Biochemist: Which surface does this minibinder cover? The target is a protein annotated as an integron, from an unclassified Methylobacterium, and the sequence may be just one domain.

Target: MNVPILMRGAIGEDACSETGKVIEVDPGIESFLPVQSGPGETPFREIGRLHNGDAVKVCEKIGPWIGIVYGSAPLGCRTTILVPVEQAYTGPCDHGWIMARNVNIDTK

Starting binder: MKKKKKSKKGKKAESKRLRKEALKILDEYLELLRKSGASERRIRILRRIFEAAIKEGEHSSLEELEKFKRSLYKQYRKIKEAAQ

The predicted pose of the binder on its target:
């Protein structure tokens, strides 16, 4: 079950204007933060992995979960364009859901 | 009192009760999200996905349905507490 990241930027704002770094990943055997297919644990599943210090772009928040775009692509992730009408992220980068507690938002 | 052995009929009744409870929590969760600014498209997507998960749990595993109910209630409480 996959929940799309919905992008919408108000006039004058990028749709995914906030950036941050992954933090507070427990140092387990694999030491990674699972990226979920939706904003929650059950019934969603792991679709990606992040590590402490990885950069993310924050696109929306649903309770304690944030919808992020991460990774890179040759022409960028297309998250800094004006998106005045709400729409699903269809850009070339990875996307998914992690808990807000695991992201330190970059200060301006 | 003799330990209650779950019959197929009793297990089905418990499953329906858990389904109703999970659906009630889902309604409250989605309404709270709507009041917090979630779009109707966001609400519709989440409802469809969560209702499918509840239905699947009802047919396959009471344990998974209970786990989903707890997870959803926990998220609901976190949002409600942050809004106060």
């Amino acid at each position: 079950m996959n929940v799309p990241i919905l992008m919408r930027g108000a006039i004058g704002e990028d749709a995914c204007s906030e950036t941050g770094k992954v933090i507070e990943v427990d140092p387990g055997i694999e030491s990674f933060l699972p990226v979920q297919s939706g904003p929650g644990e059950t019934p969603f599943r792991e679709i990606g992995r992040l590590h402490n210090g990885d950069a993310v772009k924050v696109c929306e928040k649903i309770g304690p979960w944030i919808g992020i775009v991460y990774g890179s692509a040759p022409l960028g992730c297309r998250t800094t364009i004006l998106v005045p009408v709400e729409q699903a992220y269809t850009g070339p980068c990875d996307h998914g859901w992690i808990m807000a507690r695991n992201v330190n938002i970059d200060t301006k | 009192m003799k330990k209650k052995k779950k019959s197929k009929k009793g297990k089905k009744a418990e499953s329906k009760r858990l389904r109703k409870e999970a659906l009630k929590i889902l309604d409250e969760y989605l309404e709270l999200l709507r009041k917090s600014g979630a779009s109707e498209r966001r609400i519709r997507i989440l409802r469809r996905i969560f209702e499918a998960a509840i239905k699947e749990g009802e047919h396959s595993s009471l344990e998974e349905l209970e786990k989903f109910k707890r997870s959803l209630y926990k998220q609901y409480r976190k949002i409600k507490e942050a809004a106060q």

Structural biologist: It covers a largely nonpolar patch formed by the target's N-terminal stretch, the loop from P39 to F44, and the region around I62 and W97, with acidic E60 and E86 alongside. The binder's second helix supplies most of the contact. The structures are models, and every verdict on binding is a prediction drawn from how the modelled interface is rated. Each candidate is compared with the reference, the best design so far.

Biochemist: If a binder with F50Y were built, would it beat the starting design?

Structural biologist: Probably not; they are predicted to be even. In the second helix, tyrosine lies against the target's P43 and F44 just as phenylalanine does. The shared ring seems to be what matters.

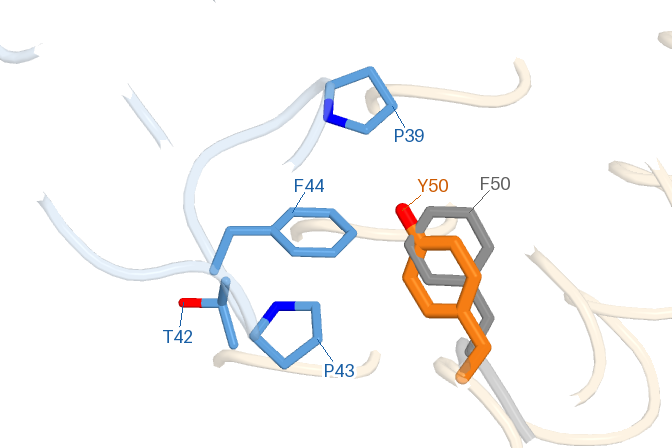
F50Y near target P39, T42, P43 and F44, with the old side chain gray, the new one orange and target residues blue. Throughout, dashed lines are the polar contacts of just the one model drawn; the text counts only contacts that most of the models share.

Biochemist: What happens to affinity with R48E?

Structural biologist: Predicted affinity holds steady. Neither side chain at this second-helix position keeps a lasting contact with the target, which probably explains why reversing the charge matters so little.

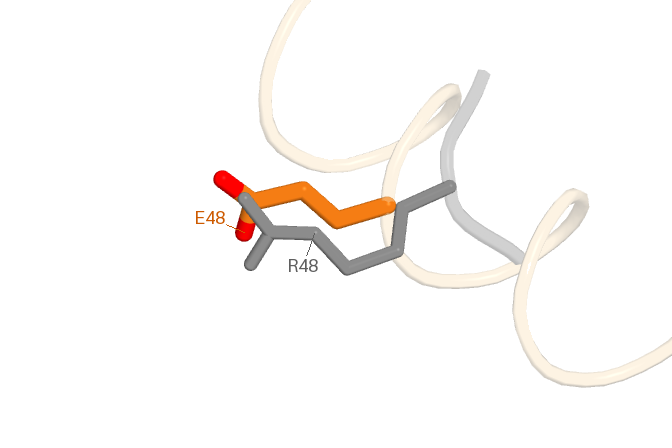
R48E, with no target residue close enough to be drawn.

Biochemist: If the binder carried R41L, would binding get stronger?

Structural biologist: Yes, it is predicted to, and this becomes the reference. Early in the second helix, arginine touches the target's L6; leucine touches both L6 and E86, and plausibly makes a better nonpolar partner for L6. Elsewhere, binder I45 reaches L6 and binder S71 hydrogen-bonds to the backbone of target T42, while some contacts with target P39, P43 and F44 drop away.

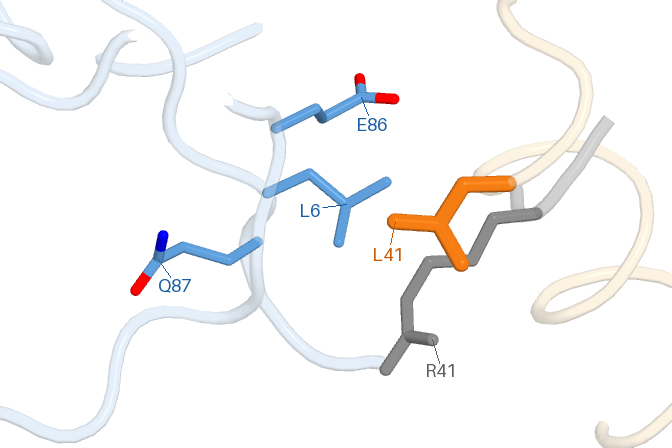
R41L beside target L6, E86 and Q87.

Biochemist: Would I45V/I49N/A53W bind less well than the reference?

Structural biologist: Yes, the prediction is weaker binding. Along the second helix, the shorter V45 keeps the target's P4 but loses L6, polar N49 sits against nonpolar M1 and V3, and bulky W53 adds T42 to its contacts with M1 and P43. Binder S71 also loses its hold on T42. No single replacement can be blamed.

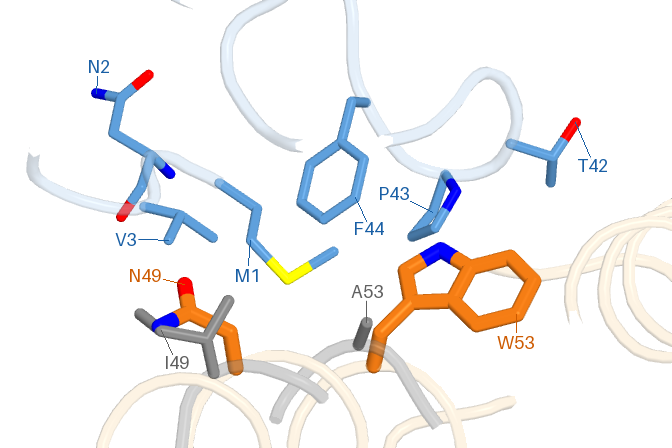
I49N and A53W among target M1, V3, T42, P43 and F44.

Biochemist: Would a binder with L41I/E56M/Q75I outdo the reference?

Structural biologist: Probably not; it is expected to fall short. M56 and I75 turn glancing contacts into steady ones with the target's M1 and G40, respectively. However, I41 loses target L6, and binder A53 and F68 lose target P43 and T42. The losses may outweigh the gains, though the replacements can't be judged separately.

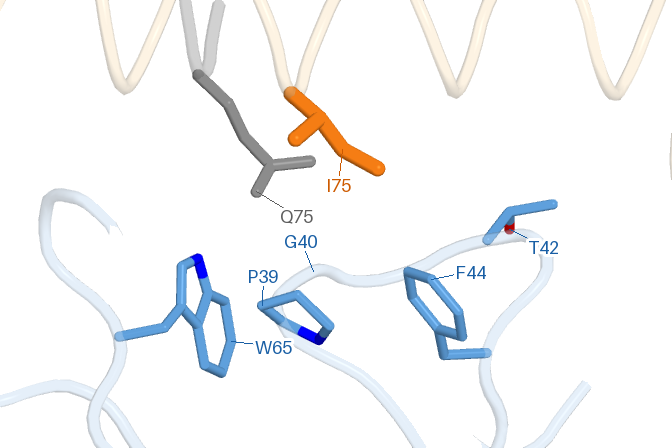
Q75I near target P39, G40, T42, F44 and W65.

Biochemist: How does affinity respond to L41F?

Structural biologist: Computed affinity falls. Phenylalanine still meets the target's L6 but no longer E86. Being nonpolar is apparently not enough here, and leucine's shape may fit better than a rigid ring.

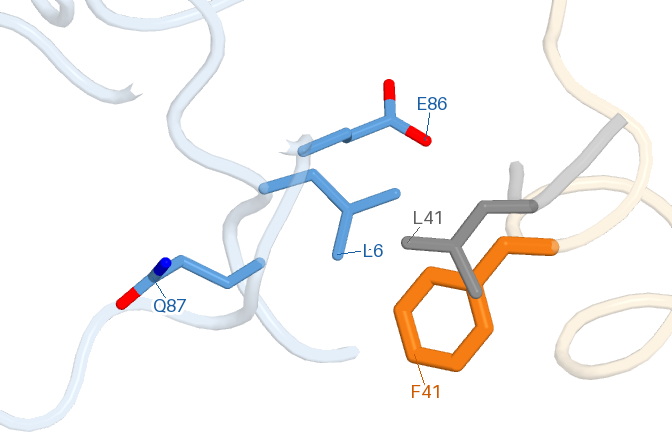
L41F beside target L6, E86 and Q87.

Biochemist: Would K67P strengthen binding?

Structural biologist: No, it is predicted to weaken it. Lysine and proline both only graze the target's T42, so the contacts don't explain this. Proline lacks a backbone amide hydrogen and may unsettle the third helix.

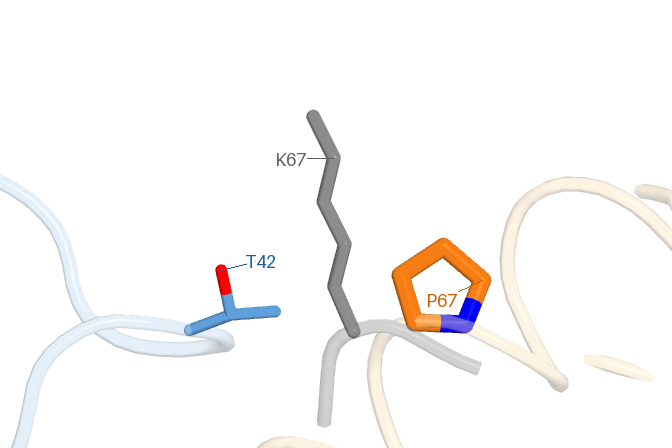
K67P near target T42.

Biochemist: Would the F68M candidate bind less well than the reference?

Structural biologist: No, it is predicted to bind better, and it takes over as the reference. Both side chains reach from the third helix to the target's T42 and P43, but flexible methionine may let the helices settle more comfortably. Binder L46 and F50 regain target P39 and P43, and binder Q75 hydrogen-bonds to target W65, although binder A53 lets go of M1.

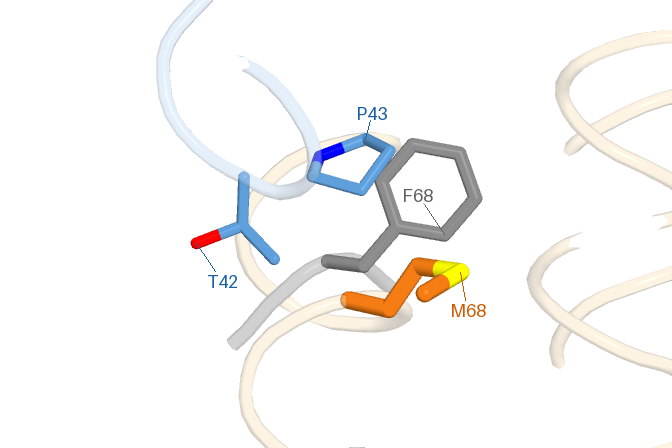
F68M against target T42 and P43.

Biochemist: Would an F50R candidate beat that reference?

Structural biologist: Probably not; it is predicted to fall far short. Phenylalanine rests against the target's P43 and F44, whereas arginine yields no reliable bound arrangement, so its contacts are unknown. A charge probably suits this nonpolar spot much less than an aromatic ring does.

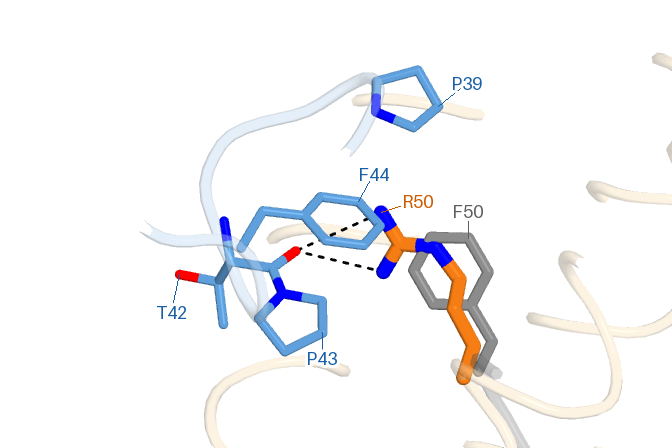
F50R near target P39, T42, P43 and F44.

Biochemist: What does A53N do to affinity?

Structural biologist: Modelled affinity drops. Asparagine keeps alanine's contact with the target's P43 and adds M1, but binder L46 loses target P39. A larger, polar group may sit poorly between these nonpolar neighbours.

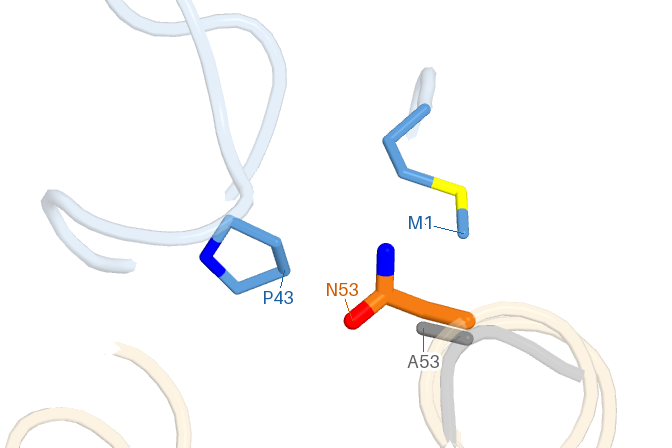
A53N beside target M1 and P43.

Biochemist: With S39L, would binding get stronger?

Structural biologist: No, it is expected to weaken instead. This serine, in the loop before the second helix, hydrogen-bonds to the target's E86. Leucine touches target R8 and E86, and binder I49 gains target F44, but the hydrogen bond is gone. A hydroxyl probably suits that charged neighbourhood better.

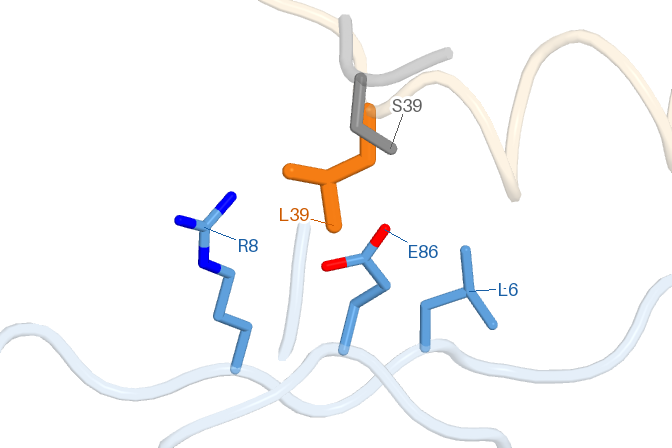
S39L near target L6, R8 and E86.

Biochemist: Would L46E bind less well than the reference?

Structural biologist: Yes, far less well by prediction, with no dependable placement on the target. Leucine sits in the middle of the second helix against the target's V3 and P39. Burying a carboxylate there would likely cost it water without supplying a polar partner.

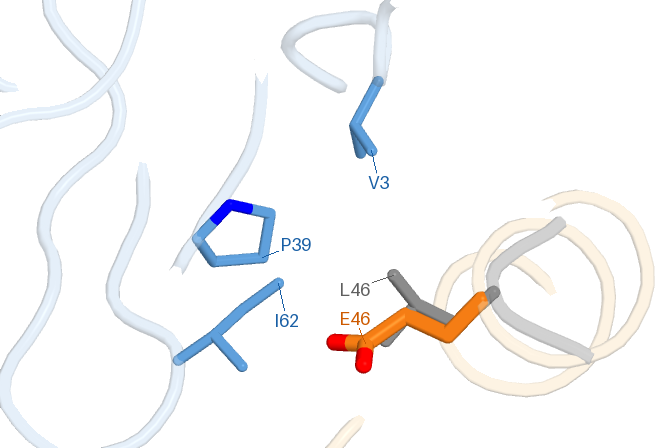
L46E, laid onto the earlier design's pose, near target V3, P39 and I62.

Biochemist: If I49V/G57F/Q75N were built, would it beat the reference?

Structural biologist: Most likely, yes; the predicted gain is large, and all three replacements are carried forward. V49 keeps isoleucine's contacts with the target's M1 and V3 and adds F44. Where glycine had no steady contact, F57 covers target T42 and P43. N75 preserves glutamine's hydrogen bond to target W65. Binder S71 now bonds to the backbone of target E41 and leaves T42. Fuller coverage of that loop is a plausible reason, but no replacement can take the credit alone.

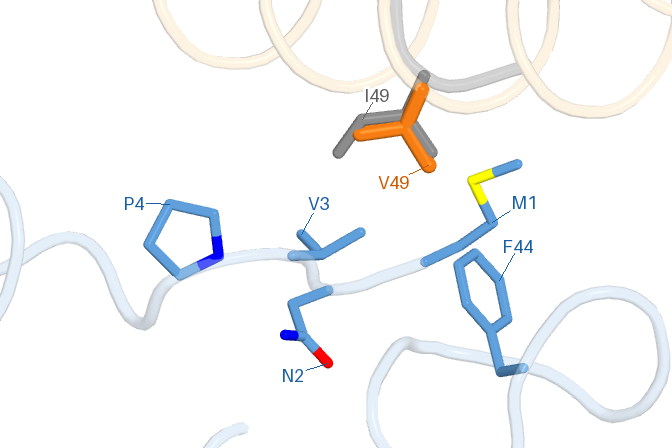
I49V among target M1, N2, V3, P4 and F44.

Biochemist: What happens to affinity when M68E goes in?

Structural biologist: Predicted affinity falls sharply. Glutamate still touches the target's T42 and P43, but the third helix loses K67's contact with T42 and the hydrogen bonds from S71 and N75. A charge in methionine's place seems to disturb how that helix sits.

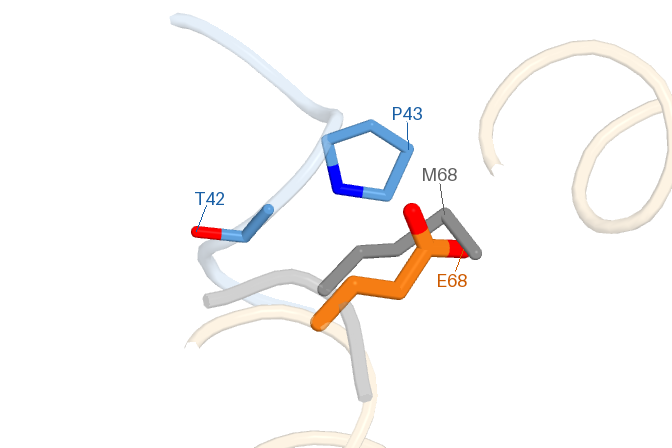
M68E against target T42 and P43.

Biochemist: Would F50Y/K67A/M68F tighten binding?

Structural biologist: No, it is predicted to loosen it. Y50 and F68 keep the same target partners as the residues they replace, while A67 only brushes the target's T42. Binder F57 loses both T42 and P43, perhaps through crowding by the added rings, but this candidate alone can't identify the cause.

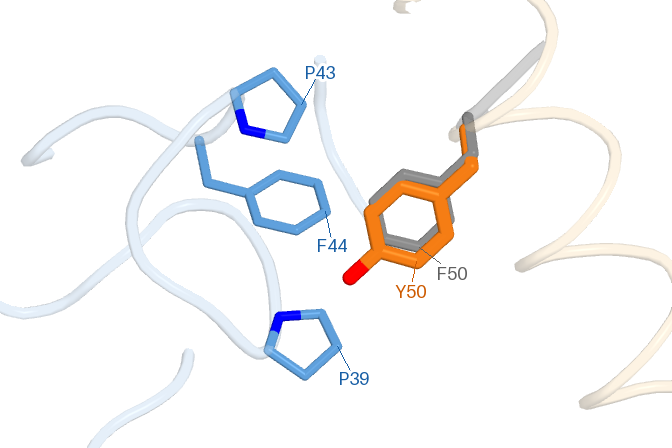
F50Y near target P39, P43 and F44.

Biochemist: Would K67A by itself bind less well than the reference?

Structural biologist: No, about as well in the prediction, so the reference stays. Alanine touches the target's T42 as lysine does, suggesting that neither the long chain nor its charge is needed.

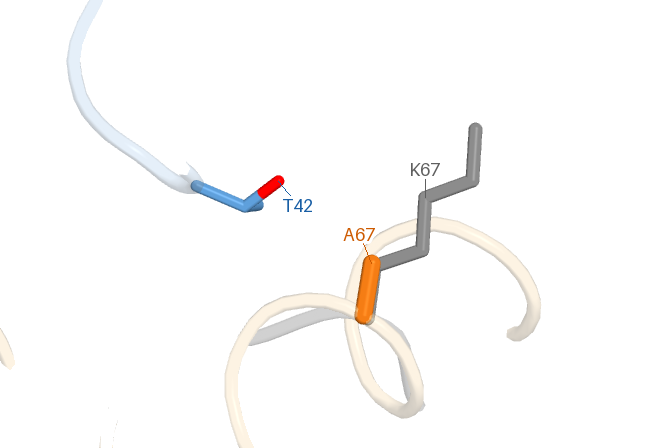
K67A beside target T42.

Biochemist: And would F50Y alone beat the current reference?

Structural biologist: Probably not; again they are computed to be even. Tyrosine retains the target's P43 and F44, so the extra hydroxyl appears to be tolerated without adding anything.

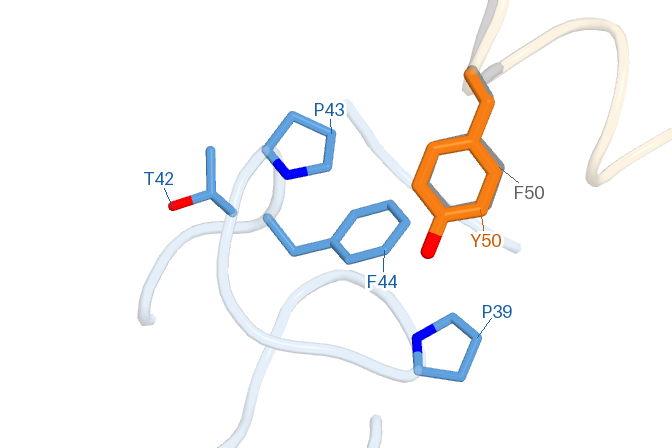
F50Y near target P39, T42, P43 and F44.

Biochemist: Where does affinity go with K67S?

Structural biologist: It is expected to stay level. Serine keeps lysine's contact with the target's T42 and adds a hydrogen bond to it. That bond may merely replace one with water, bringing no net benefit.

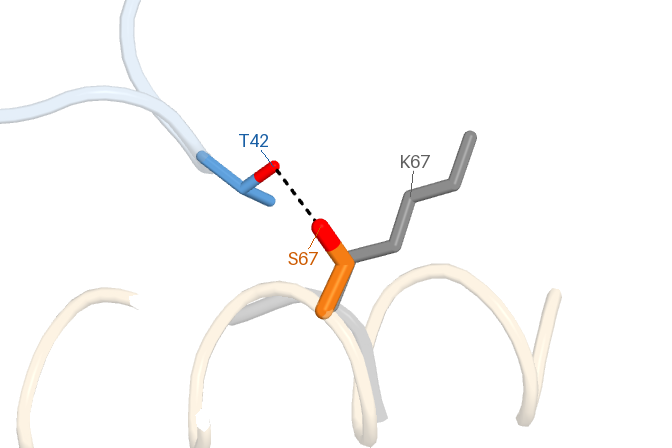
K67S beside target T42.

Biochemist: If the binder carried only M68F, would binding get stronger?

Structural biologist: No, it is predicted to weaken greatly. Phenylalanine still meets the target's T42 and P43, but binder S71 loses its hydrogen bond to the backbone of target E41. The rigid ring may fit poorly here, consistent with the earlier predicted gain from F68M. It is also the likeliest cause of the setback with F50Y/K67A/M68F, since the other two are neutral alone.

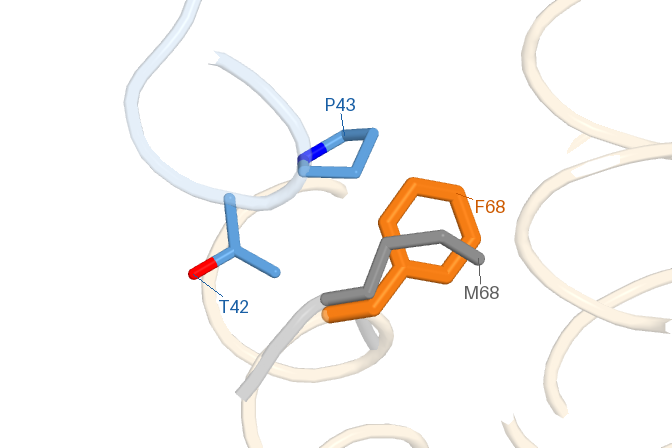
M68F against target T42 and P43.

Biochemist: Which design comes out best overall?

Structural biologist: The one carrying R41L/I49V/G57F/F68M/Q75N. It is predicted to bind far better than the start, and its interface is modelled with confidence.

Final binder: MKKKKKSKKGKKAESKRLRKEALKILDEYLELLRKSGASELRIRILRRVFEAAIKEFEHSSLEELEKMKRSLYKNYRKIKEAAQ

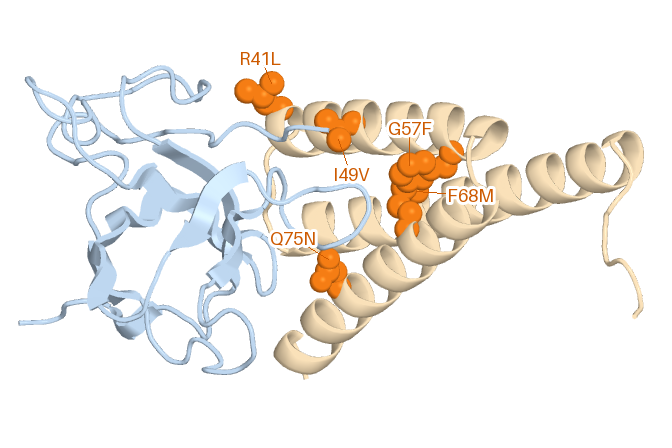
The final complex, with the target pale blue, the binder pale orange and side chains that differ from the start as orange spheres.

Biochemist: So what does this target want from a binder?

Structural biologist: The predictions favor a nonpolar face on the second helix. That means leucine at binder position 41 against target L6, leucine at 46 against V3 and P39, and phenylalanine or tyrosine at 50 against P43 and F44. Alanine is preferred to asparagine at 53. The binder's V49, F57 and N75 are favored as a set. On the third helix, methionine at 68 suits the target's T42 and P43.

Polar contacts surround this core. Binder S39 bonds to target E86, binder S71 to the backbone of target E41, and binder N75 to target W65. Binder R42 forms a salt bridge with target E60 and a hydrogen bond to the backbone of P4, though its importance is untested.

Binder position 48 tolerates either charge, and 67 accepts lysine, alanine or serine. The predictions argue against the charged replacements tried at 46, 50 and 68, phenylalanine at 41 or 68, leucine at 39, and proline at 67.